# An antibody on a helical surface of a carboxymuconolactone decarboxylase family protein

Let's start with the surface the antibody covers. It runs from Ser49 to Phe68 of the target, almost all of it helix, with Gly60 in a short loop. Much of it is greasy: Leu52, Trp54, Ala56, Ile57, Val61, Pro62, Leu65 and Phe68. Polar groups are scattered among them, notably Asp50, Gln53 and Tyr58. The target is a carboxymuconolactone decarboxylase family protein from Deinococcus, and the sequence shown may be only one domain of it.

Target: MWESGGIRLTDRERHTIPLGMLAALGREKELGGHVRATANRGVSERDLSDVLQWVAIYAGVPAALGAFNTARRVYTEKPEG

The binder is an antibody Fv, a heavy-chain and a light-chain variable domain, each numbered sequentially from its first residue.

Starting binder: VH: QVQLQQSGPELVRPGVSVKISCKGSGYTSTRSQIHWVKQSHAKSLEWIGVFVPHLDIDNYNQKFKGRATMTVDKSSSTAYMELARLTSEDSAIYYCARGSQYGPFFFYMEYWGQGTSVTVSS VL: DIVLTQSPASLAVSLGQRATISCRASESLEYDGLNFLNWFQQKPGQPPKLLISANNKLQSGVPARFIGSGSGTDFSLNIHPVEEDDTAMYFCQQGMFLPYTFGGGTKLEIK

Computed backbone of the complex, before any changes:
């Protein structure tokens, strides 16, 4: 039920939900930007791995693998500046 | 070394259930997917389903949905698959399989148990 | 469900020669330049062993003489040179969508 104290999503949920959606839709550029934007904001690499397992089950392995490779690239990039 | 040790052979009558165990060792991650696969007399392989213990997610091949139940005892690193209302067509070797705990390989059936023979006879 | 058709059902190959096993998928297994077709080897009395993932990624400890090729709906496993230890059943498997599905298998014997 929609309780007033429980209606708002946590910061973690607000970041993991878009990650799952972008991964499932194959929006890799947008996913990369979102992974970069949420690094150190309460979404761990472990959390992302869990999200990608959901994606693999419901959206297919290609989407999950593409998202995994995108996330790896972001995590191994040198920061600009 | 990753090892999956399955329970021993089963000889059962039609209409009963069988519960097969698959105990993992050589790794500590519960984040890998666990798959179950049937291999029939004709050597054909059929995917039964996948279970992801730490997320409590499952997905079953429709051919087995309602008859197969996958569970895991996390404390013992043991997966189970129970198949109900057995017929002679269920006589087969049943395998458990897990992916690597790292990288994209956790989507692949990389590590396999030795198999459990189930014989359903009247 | 994606249907995989393997051919031949069996073949006998002389030691040192080439073995070629075909796998045809009912739907394309290609997504974003990757092909989600795996190859398994099963020796008598043993479980299947993953040889090649994603059509062309050789698993650790698997000899380089095992070569996966093809794309889309048509794939092949080539073994050259064939060695005595290669006597086994070989299965293709699609890893793109659930339920995962397997080809019917190919028995390889060394003459």
């Amino acid at each position: 039920m929609w309780e007033s104290g429980g209606i708002r999503l946590t910061d973690r949920e607000r970041h993991t939900i878009p990650l799952g959606m972008l991964a499932a839709l194959g929006r890799e550029k947008e996913l990369g930007g979102h992974v970069r934007a949420t690094a150190n904001r309460g979404v761990s690499e472990r959390d992302l791995s869990d999200v990608l397992q959901w994606v693999a089950i419901y959206a297919g392995v290609p989407a999950a693998l593409g998202a995994f490779n995108t996330a790896r690239r972001v995590y191994t990039e040198k920061p600009e500046g | 070394q990753v090892q999956l040790q399955q329970s021993g052979p089963e000889l059962v009558r039609p209409g009963v259930s069988v519960k097969i165990s698959c105990k993992g060792s050589g790794y500590t991650s519960t984040r890998s997917q666990i798959h179950w696969v049937k291999q029939s007399h004709a050597k054909s392989l059929e995917w039964i389903g996948v279970f992801v213990p730490h997320l409590d997610i499952d997905n079953y091949n429709q051919k087995f949905k309602g008859r197969a139940t996958m569970t895991v005892d996390k404390s013992s690193s043991t997966a189970y698959m129970e198949l109900a209302r057995l017929t002679s067509e269920d006589s087969a070797i049943y395998y458990c399989a897990r992916g690597s705990q790292y990288g994209p390989f956790f989507f692949y059936m990389e590590y396999w148990g030795q198999g459990t023979s189930v014989t359903v006879s009247s | 469900d994606i249907v995989l058709t393997q051919s031949p059902a069996s073949l006998a190959v002389s030691l040192g020669q080439r073995a070629t096993i075909s796998c045809r998928a009912s739907e394309s297994l290609e997504y974003d330049g990757l092909n989600f077709l795996n190859w398994f080897q099963q020796k008598p009395g043993q479980p299947p062993k993953l040889l090649i993932s994603a059509n062309n990624k050789l698993q650790s400890g698997v000899p380089a003489r095992f070569i996966g090729s093809g794309s889309g709906t048509d794939f092949s496993l080539n073994i050259h040179p064939v060695e005595e230890d290669d006597t086994a059943m070989y299965f293709c498997q699609q890893g793109m969508f659930l339920p995962y599905t397997f080809g019917g298998g190919t028995k390889l014997e060394i003459k």

Every structure and every binding outcome here comes from a structure prediction model; none is a laboratory measurement.

In the starting model, heavy-chain Arg31 forms a salt bridge with the target's Asp50, the second heavy-chain loop lies over Asp50, Gln53, Trp54 and Ile57, and the third reaches toward Leu65 and Phe68. The light chain covers Val61 and Pro62. This is our first baseline, and each step is compared with the baseline of the moment.

1. We begin in the first light-chain loop, with leucine 34 to serine. Under this variant, interaction with the target is predicted to be essentially unaffected, and the baseline stays. Leu34 only grazes the target's Leu65, and Ser34 makes no lasting contact. Heavy-chain Pro104 also loses its touch on Leu65. Presumably a greasy side chain with so little to do can turn polar cheaply.

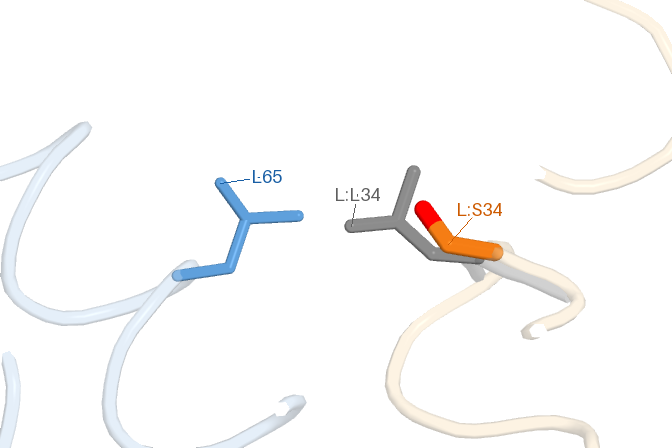
Light-chain leucine 34 to serine, with the old side chain in gray, the new one in orange and the target's Leu65 in blue. Throughout, dashed lines are the polar contacts of just the one model drawn; the text goes by what most predictions agree on, which may be fewer bonds.

2. Four swaps come together: heavy-chain glutamine 33 to threonine and valine 52 to tyrosine, light-chain phenylalanine 36 to valine and methionine 96 to threonine. Predicted binding to the target, given this set, drops, and the baseline stays. Gln33 and Val52 have only marginal contacts, but Phe36 lies against Val61, Pro62 and Leu65, while Met96 covers Pro62 and pairs backbone to backbone with Val61. The model can't place the variant reliably, so its new contacts can't be read. Losing greasy bulk from the light chain may contribute, but the four aren't separated.

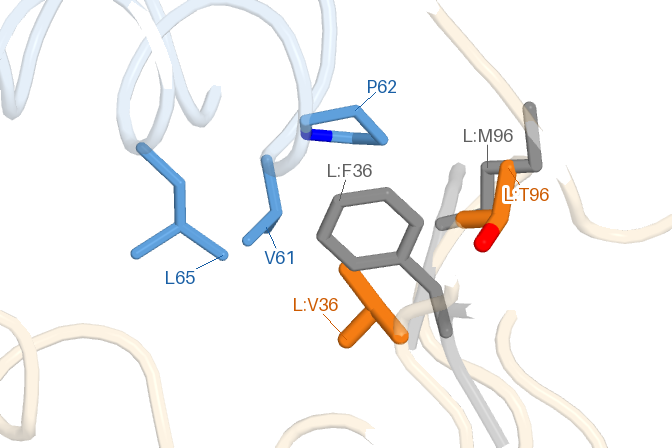
Light-chain phenylalanine 36 to valine and methionine 96 to threonine, near the target's Val61, Pro62 and Leu65.

3. Next, heavy-chain leucine 55 to isoleucine, in the second loop, joins light-chain leucine 98 to valine, in the third. Binding after this pair is predicted to be stronger, and both swaps go into the new baseline. Ile55 keeps Leu55's contacts with Asp50 and Gln53, while Val98 touches Ile57 more lightly than Leu98 does. Around them, heavy-chain Val50 now meets Ile57, the backbone of Asp58 hydrogen-bonds to Tyr58, and the side chain of Asn59 hydrogen-bonds to the backbone of Ile57. Those additions are a plausible reason for the gain, though neither swap can claim it alone.

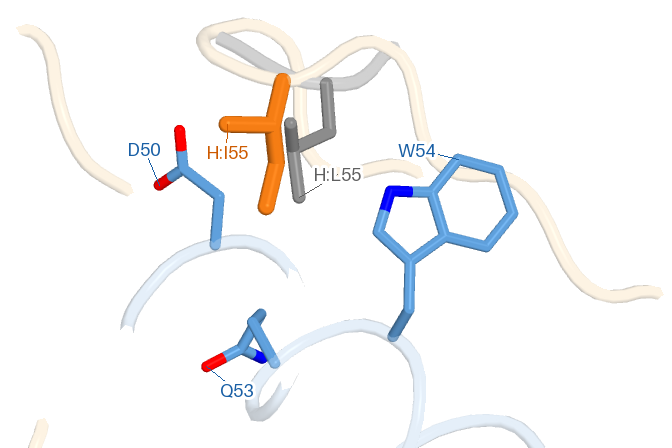
Heavy-chain leucine 55 to isoleucine, near the target's Asp50, Gln53 and Trp54.

4. Now two glutamates: heavy-chain isoleucine 57 to glutamate and light-chain tyrosine 31 to glutamate. If both are applied, binding is predicted to stay about flat, and the baseline stays. Ile57 sits against the target's Trp54 and Ile57. Glu57 keeps Trp54, gives up Ile57 and gains a hydrogen bond to Tyr58. Glu31 still lies against Pro62 and Leu65, as Tyr31 does. The new polar contact may offset the lost greasy one.

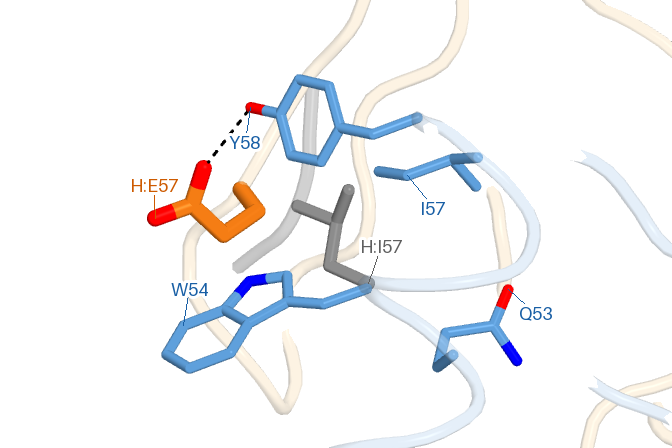
Heavy-chain isoleucine 57 to glutamate, near the target's Gln53, Trp54, Ile57 and Tyr58.

5. A single swap, heavy-chain asparagine 59 to aspartate, again in the second loop. On this prediction, it would make binding no different, or nearly so, and the baseline stays. The side chain of Asn59 hydrogen-bonds to the backbone of the target's Ile57 and rests against Ile57 and Tyr58. Asp59 loses the bond but keeps both neighbours. The two side chains are close in size, which probably explains the surviving contact.

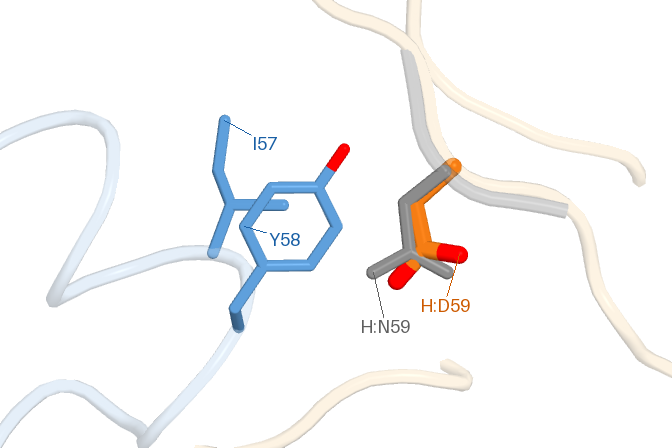
Heavy-chain asparagine 59 to aspartate, near the target's Ile57 and Tyr58.

6. Here heavy-chain phenylalanine 107 to lysine, in the third loop, is paired with light-chain methionine 96 to phenylalanine. Adding the pair should make binding weaker, according to the model, and the baseline stays. Phe107 only brushes Gln53, and Lys107 finds no steady partner. Phe96 keeps everything Met96 has: the backbone pairing with Val61 and the contact with Pro62. These contacts don't explain the drop, nor say which swap causes it.

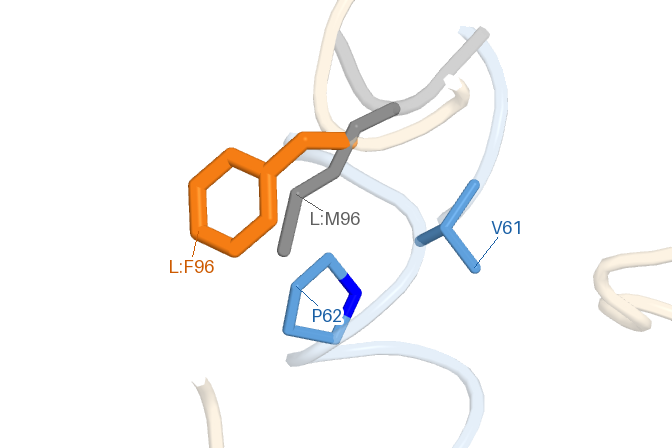
Light-chain methionine 96 to phenylalanine, near the target's Val61 and Pro62.

7. Two tyrosines follow: heavy-chain arginine 31 to tyrosine, in the first loop, and light-chain methionine 96 to tyrosine. Under this double variant, interaction with the target is predicted to be strongly disfavoured, and the baseline stays. Arg31 barely reaches Asp50 in this baseline, whereas Tyr31 contacts and hydrogen-bonds to Arg46, and its backbone bonds to Gln53. Tyr96 keeps Met96's contacts. Heavy-chain Asn59 does lose its side-chain bond to the backbone of Ile57 and its contact with Tyr58, but the asparagine 59 to aspartate step loses that same bond at little cost. The contact picture doesn't account for so large a fall.

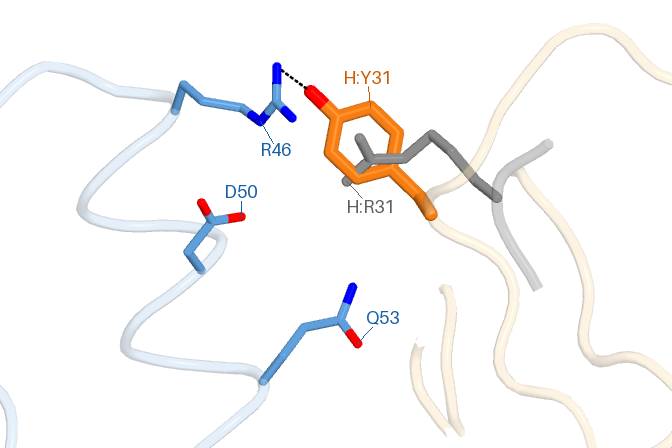
Heavy-chain arginine 31 to tyrosine, near the target's Arg46, Asp50 and Gln53.

8. We turn to the third heavy-chain loop alone, with phenylalanine 105 to tryptophan. Predicted binding to the target, given this swap, stays roughly level, and the baseline stays. Both Phe105 and Trp105 lie against the target's Phe68. One large aromatic side chain seems able to stand in for another.

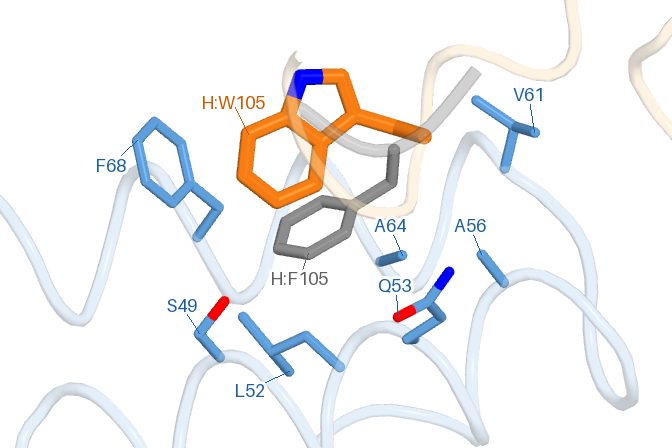
Heavy-chain phenylalanine 105 to tryptophan, near the target's Ser49, Leu52, Gln53, Ala56, Val61, Ala64 and Phe68.

9. The same position returns with a partner: heavy-chain valine 50 to aspartate and phenylalanine 105 to glycine. Binding after both is predicted to be far weaker, and the baseline stays. Val50 meets the target's Ile57 and Phe105 meets Phe68. The variant has no dependable modelled placement, so nothing can be said of its new contacts. A charge facing a greasy residue and a missing ring are both plausible culprits, and this step can't choose between them.

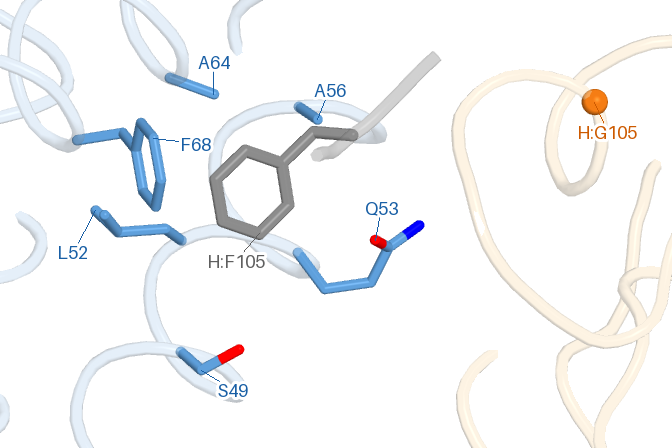
Heavy-chain phenylalanine 105 to glycine, laid onto the earlier design's pose, near the target's Ser49, Leu52, Gln53, Ala56, Ala64 and Phe68.

10. Back to the light chain for one swap, methionine 96 to leucine. If it is applied, binding is predicted to go up, and Leu96 joins the baseline. Leu96 keeps the backbone pairing with Val61 and the contact with Pro62, and adds side-chain contact with Val61. Elsewhere, the backbone of heavy-chain Pro104 gains a hydrogen bond to Ser49, and light-chain Asp32 gains one to Asn69. Since this swap stands alone, the gain belongs to it. A compact greasy side chain probably suits this greasy spot.

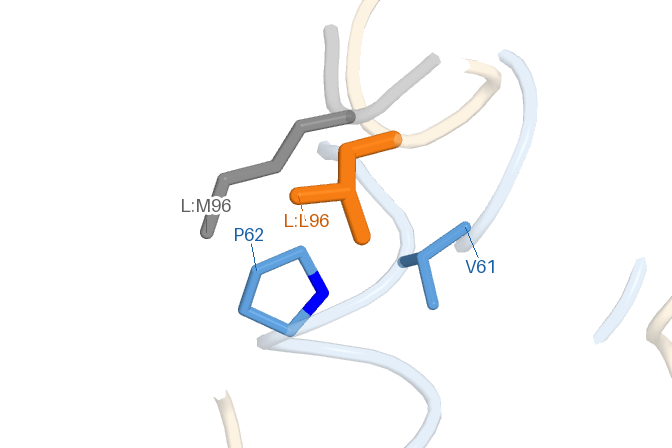
Light-chain methionine 96 to leucine, near the target's Val61 and Pro62.

11. Four swaps again: heavy-chain isoleucine 57 to methionine, aspartate 58 to asparagine and proline 104 to alanine, with light-chain tyrosine 31 to arginine. On this prediction, the set would make binding weaker, and the baseline stays. Met57 actually spreads wider than Ile57, over Gln53, Trp54, Ile57 and Tyr58, and Arg31 keeps Pro62. But residue 58 loses its backbone bond to Tyr58, and residue 104 loses its backbone bond to Ser49 and most of its hold on Phe68. Those losses may outweigh the wider reach, though no single swap can be blamed.

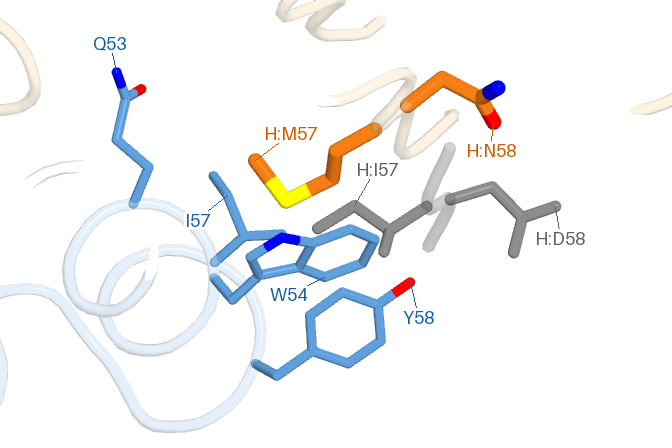
Heavy-chain isoleucine 57 to methionine and aspartate 58 to asparagine, near the target's Gln53, Trp54, Ile57 and Tyr58.

12. This set is heavy-chain isoleucine 57 to alanine, with light-chain phenylalanine 36 to tyrosine, phenylalanine 97 to tyrosine and valine 98 to proline. Adding all four should make binding tighter, the model says, and all four enter the baseline. Ala57 still touches Trp54. Tyr36 keeps Val61 but leaves Leu65. Tyr97 holds Gly60 and Pro62 and adds Ala59, while Pro98 sits against Ile57 and Tyr58, where Val98 merely grazes Ile57. Heavy-chain Arg31 loses its salt bridge with Asp50, so that bond isn't essential to the gain. The fuller light-chain contact is a likely contributor, but the credit is shared.

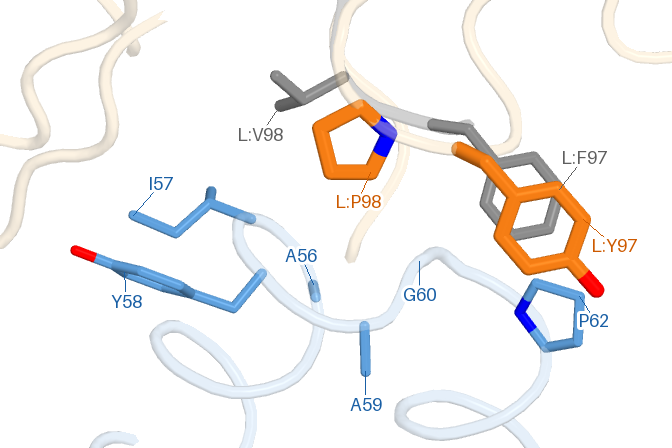
Light-chain phenylalanine 97 to tyrosine and valine 98 to proline, near the target's Ala56, Ile57, Tyr58, Ala59, Gly60 and Pro62.

13. Now heavy-chain glutamine 33 to tyrosine and phenylalanine 105 to methionine, with light-chain proline 98 to tyrosine and tyrosine 100 to valine. Under this variant, interaction with the target is predicted to be disfavoured, and the baseline stays. Phe105 by now touches Leu52, Gln53, Ala56, Ala64, Leu65 and Phe68; Met105 holds none of them steadily. Tyr98 gains a side-chain bond to the backbone of Ala56, but the whole binder shifts, and heavy-chain Val50 and Asn59 leave Ile57. Losing the aromatic anchor may matter, though four swaps move at once.

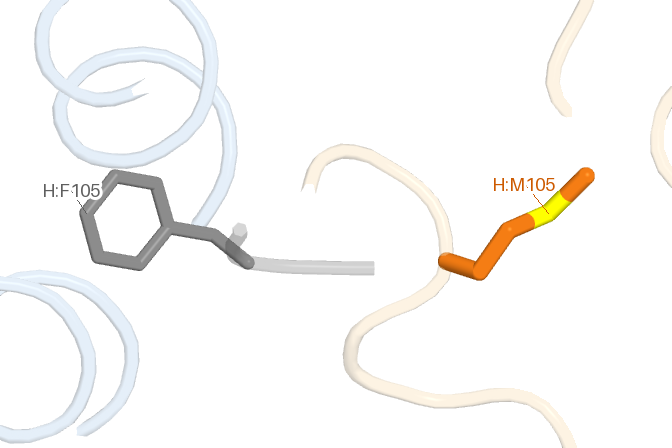
Heavy-chain phenylalanine 105 to methionine, with the old binder laid onto the new pose and no target residue close enough to be drawn.

14. Four heavy-chain swaps: arginine 31 to phenylalanine, alanine 57 to serine, aspartate 58 to proline and phenylalanine 105 to asparagine. Predicted binding to the target, given this set, drops a long way, and the baseline stays. Before the change, Arg31 grazes Gln53, Ala57 touches Trp54, the backbone of Asp58 bonds to Tyr58, and Phe105 fills its greasy pocket. Afterwards the model offers no trustworthy placement. A polar asparagine where a ring belongs is one likely problem among four candidates.

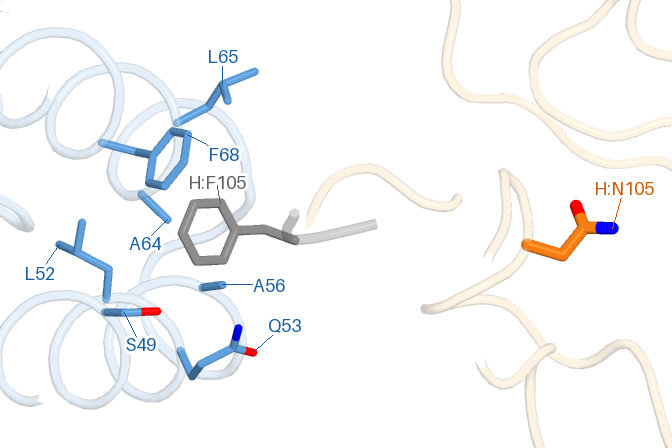
Heavy-chain phenylalanine 105 to asparagine, laid onto the earlier design's pose, near the target's Ser49, Leu52, Gln53, Ala56, Ala64, Leu65 and Phe68.

15. Staying in the third heavy-chain loop, we take tyrosine 102 to arginine and phenylalanine 107 to tyrosine. Binding after this pair is predicted to be about the same, and the baseline stays. Residue 102 has no steady target contact in either form, and residue 107 only skims Gln53 in both. With so little contact at stake, a level result is unsurprising.

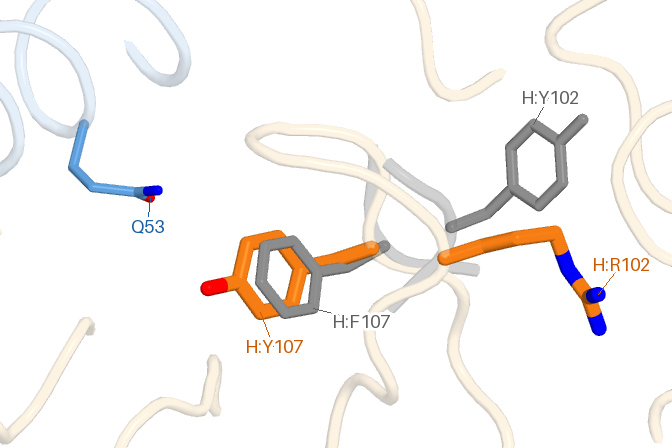
Heavy-chain phenylalanine 107 to tyrosine and tyrosine 102 to arginine, near the target's Gln53.

16. The same loop offers serine 100 to threonine and proline 104 to leucine. If both are applied, binding is predicted to stay nearly flat, and the baseline stays. Residue 100 doesn't hold the target either way. Leu104 keeps Pro104's contacts with Leu65 and Phe68 but loses the backbone bond to Gln53, while Phe105 picks up Val61. Keeping a greasy side chain against greasy neighbours probably limits the cost.

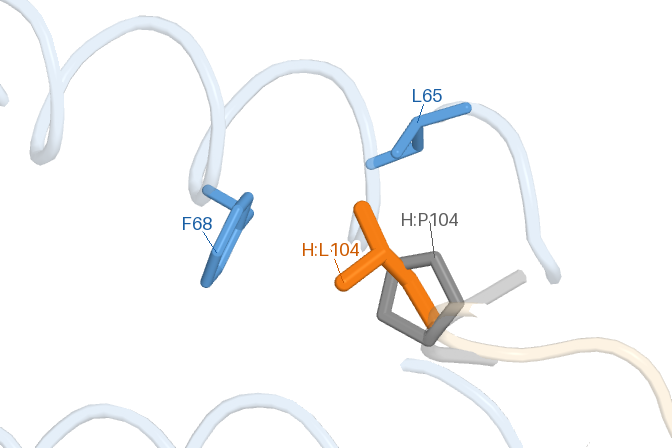
Heavy-chain proline 104 to leucine, near the target's Leu65 and Phe68.

17. One swap, heavy-chain asparagine 59 to tryptophan. On this prediction, it would make binding much weaker, and the baseline stays. Trp59 still lies against Ile57 and Tyr58 but loses the side-chain bond to the backbone of Ile57. Other contacts appear, including heavy-chain Ile55 on Trp54, while light-chain Pro98 leaves Tyr58. Aspartate at this position loses the same bond almost for free, so the likelier trouble is tryptophan's bulk.

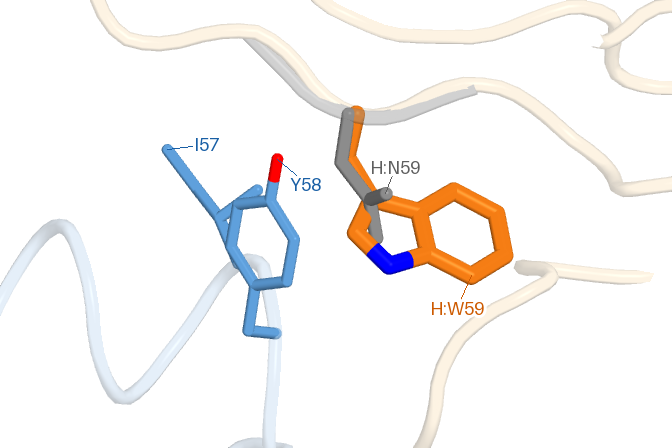
Heavy-chain asparagine 59 to tryptophan, near the target's Ile57 and Tyr58.

18. Finally, heavy-chain alanine 57 to glutamate and phenylalanine 105 to valine. Adding both should make binding much weaker, by the model's reckoning, and the baseline stays. Glu57 keeps Trp54 and gains a bond to Tyr58, and Arg31 regains its salt bridge with Asp50. Val105, however, holds only Ala64 and Leu65, giving up Leu52, Gln53, Ala56 and Phe68. The smaller, ringless side chain is the likelier weak point, but the pair isn't separated.

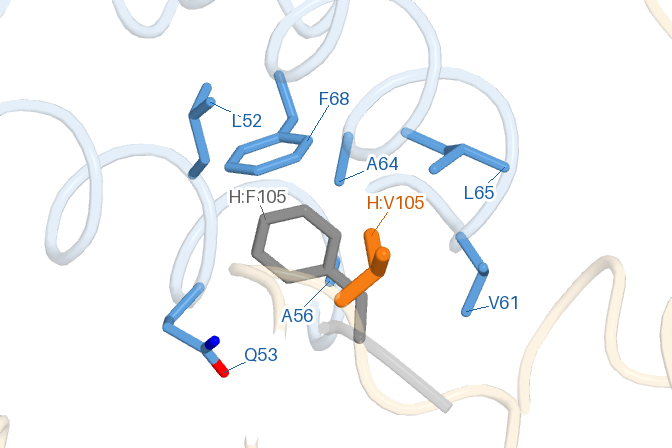
Heavy-chain phenylalanine 105 to valine, near the target's Leu52, Gln53, Ala56, Val61, Ala64, Leu65 and Phe68.

The best design overall is therefore the baseline set at step 12. It carries heavy-chain Ile55 and Ala57 and light-chain Tyr36, Leu96, Tyr97 and Pro98, and is predicted to bind far better than the start, with moderate confidence in its interface.

Final binder: VH: QVQLQQSGPELVRPGVSVKISCKGSGYTSTRSQIHWVKQSHAKSLEWIGVFVPHIDADNYNQKFKGRATMTVDKSSSTAYMELARLTSEDSAIYYCARGSQYGPFFFYMEYWGQGTSVTVSS VL: DIVLTQSPASLAVSLGQRATISCRASESLEYDGLNYLNWFQQKPGQPPKLLISANNKLQSGVPARFIGSGSGTDFSLNIHPVEEDDTAMYFCQQGLYPPYTFGGGTKLEIK

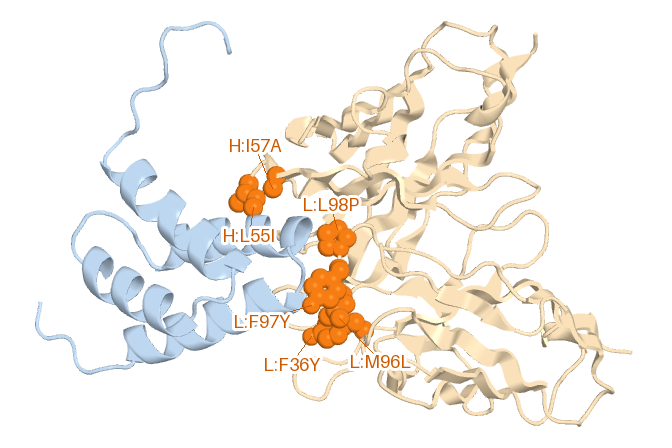
The whole final complex, with the target in pale blue, the binder in pale orange and the side chains that differ from the start as orange spheres.

So what does this target want from a binder, as far as the predictions go? They favor a large aromatic side chain at heavy-chain 105, against the greasy patch from Leu52 to Phe68. Tryptophan holds level there, while glycine, methionine, asparagine and valine all appear in losing sets, though never alone. At heavy-chain 59 they favor something modest in size: asparagine or aspartate, not tryptophan. That contrast rests on single swaps.

At light-chain 96, leucine against Val61 and Pro62 has the clearest support. Threonine, phenylalanine and tyrosine each lose there, but always in company. Beside it, Tyr36, Tyr97 and Pro98 belong to a winning set, without individual proof.

In the second heavy-chain loop, greasy Val50 and Ile55 and small Ala57 fit the surface around Gln53, Trp54 and Ile57, and the backbone of residue 58 bonds to Tyr58. Aspartate at 50 is best avoided, with the caution that it was tried only alongside the loss of Phe105. Position 104 seems to accept proline or leucine, and light-chain 34 and heavy-chain 102 sit far enough from the action to tolerate change. Above all, a longer list of contacts is no guarantee: several variants gain bonds and are still predicted to bind worse.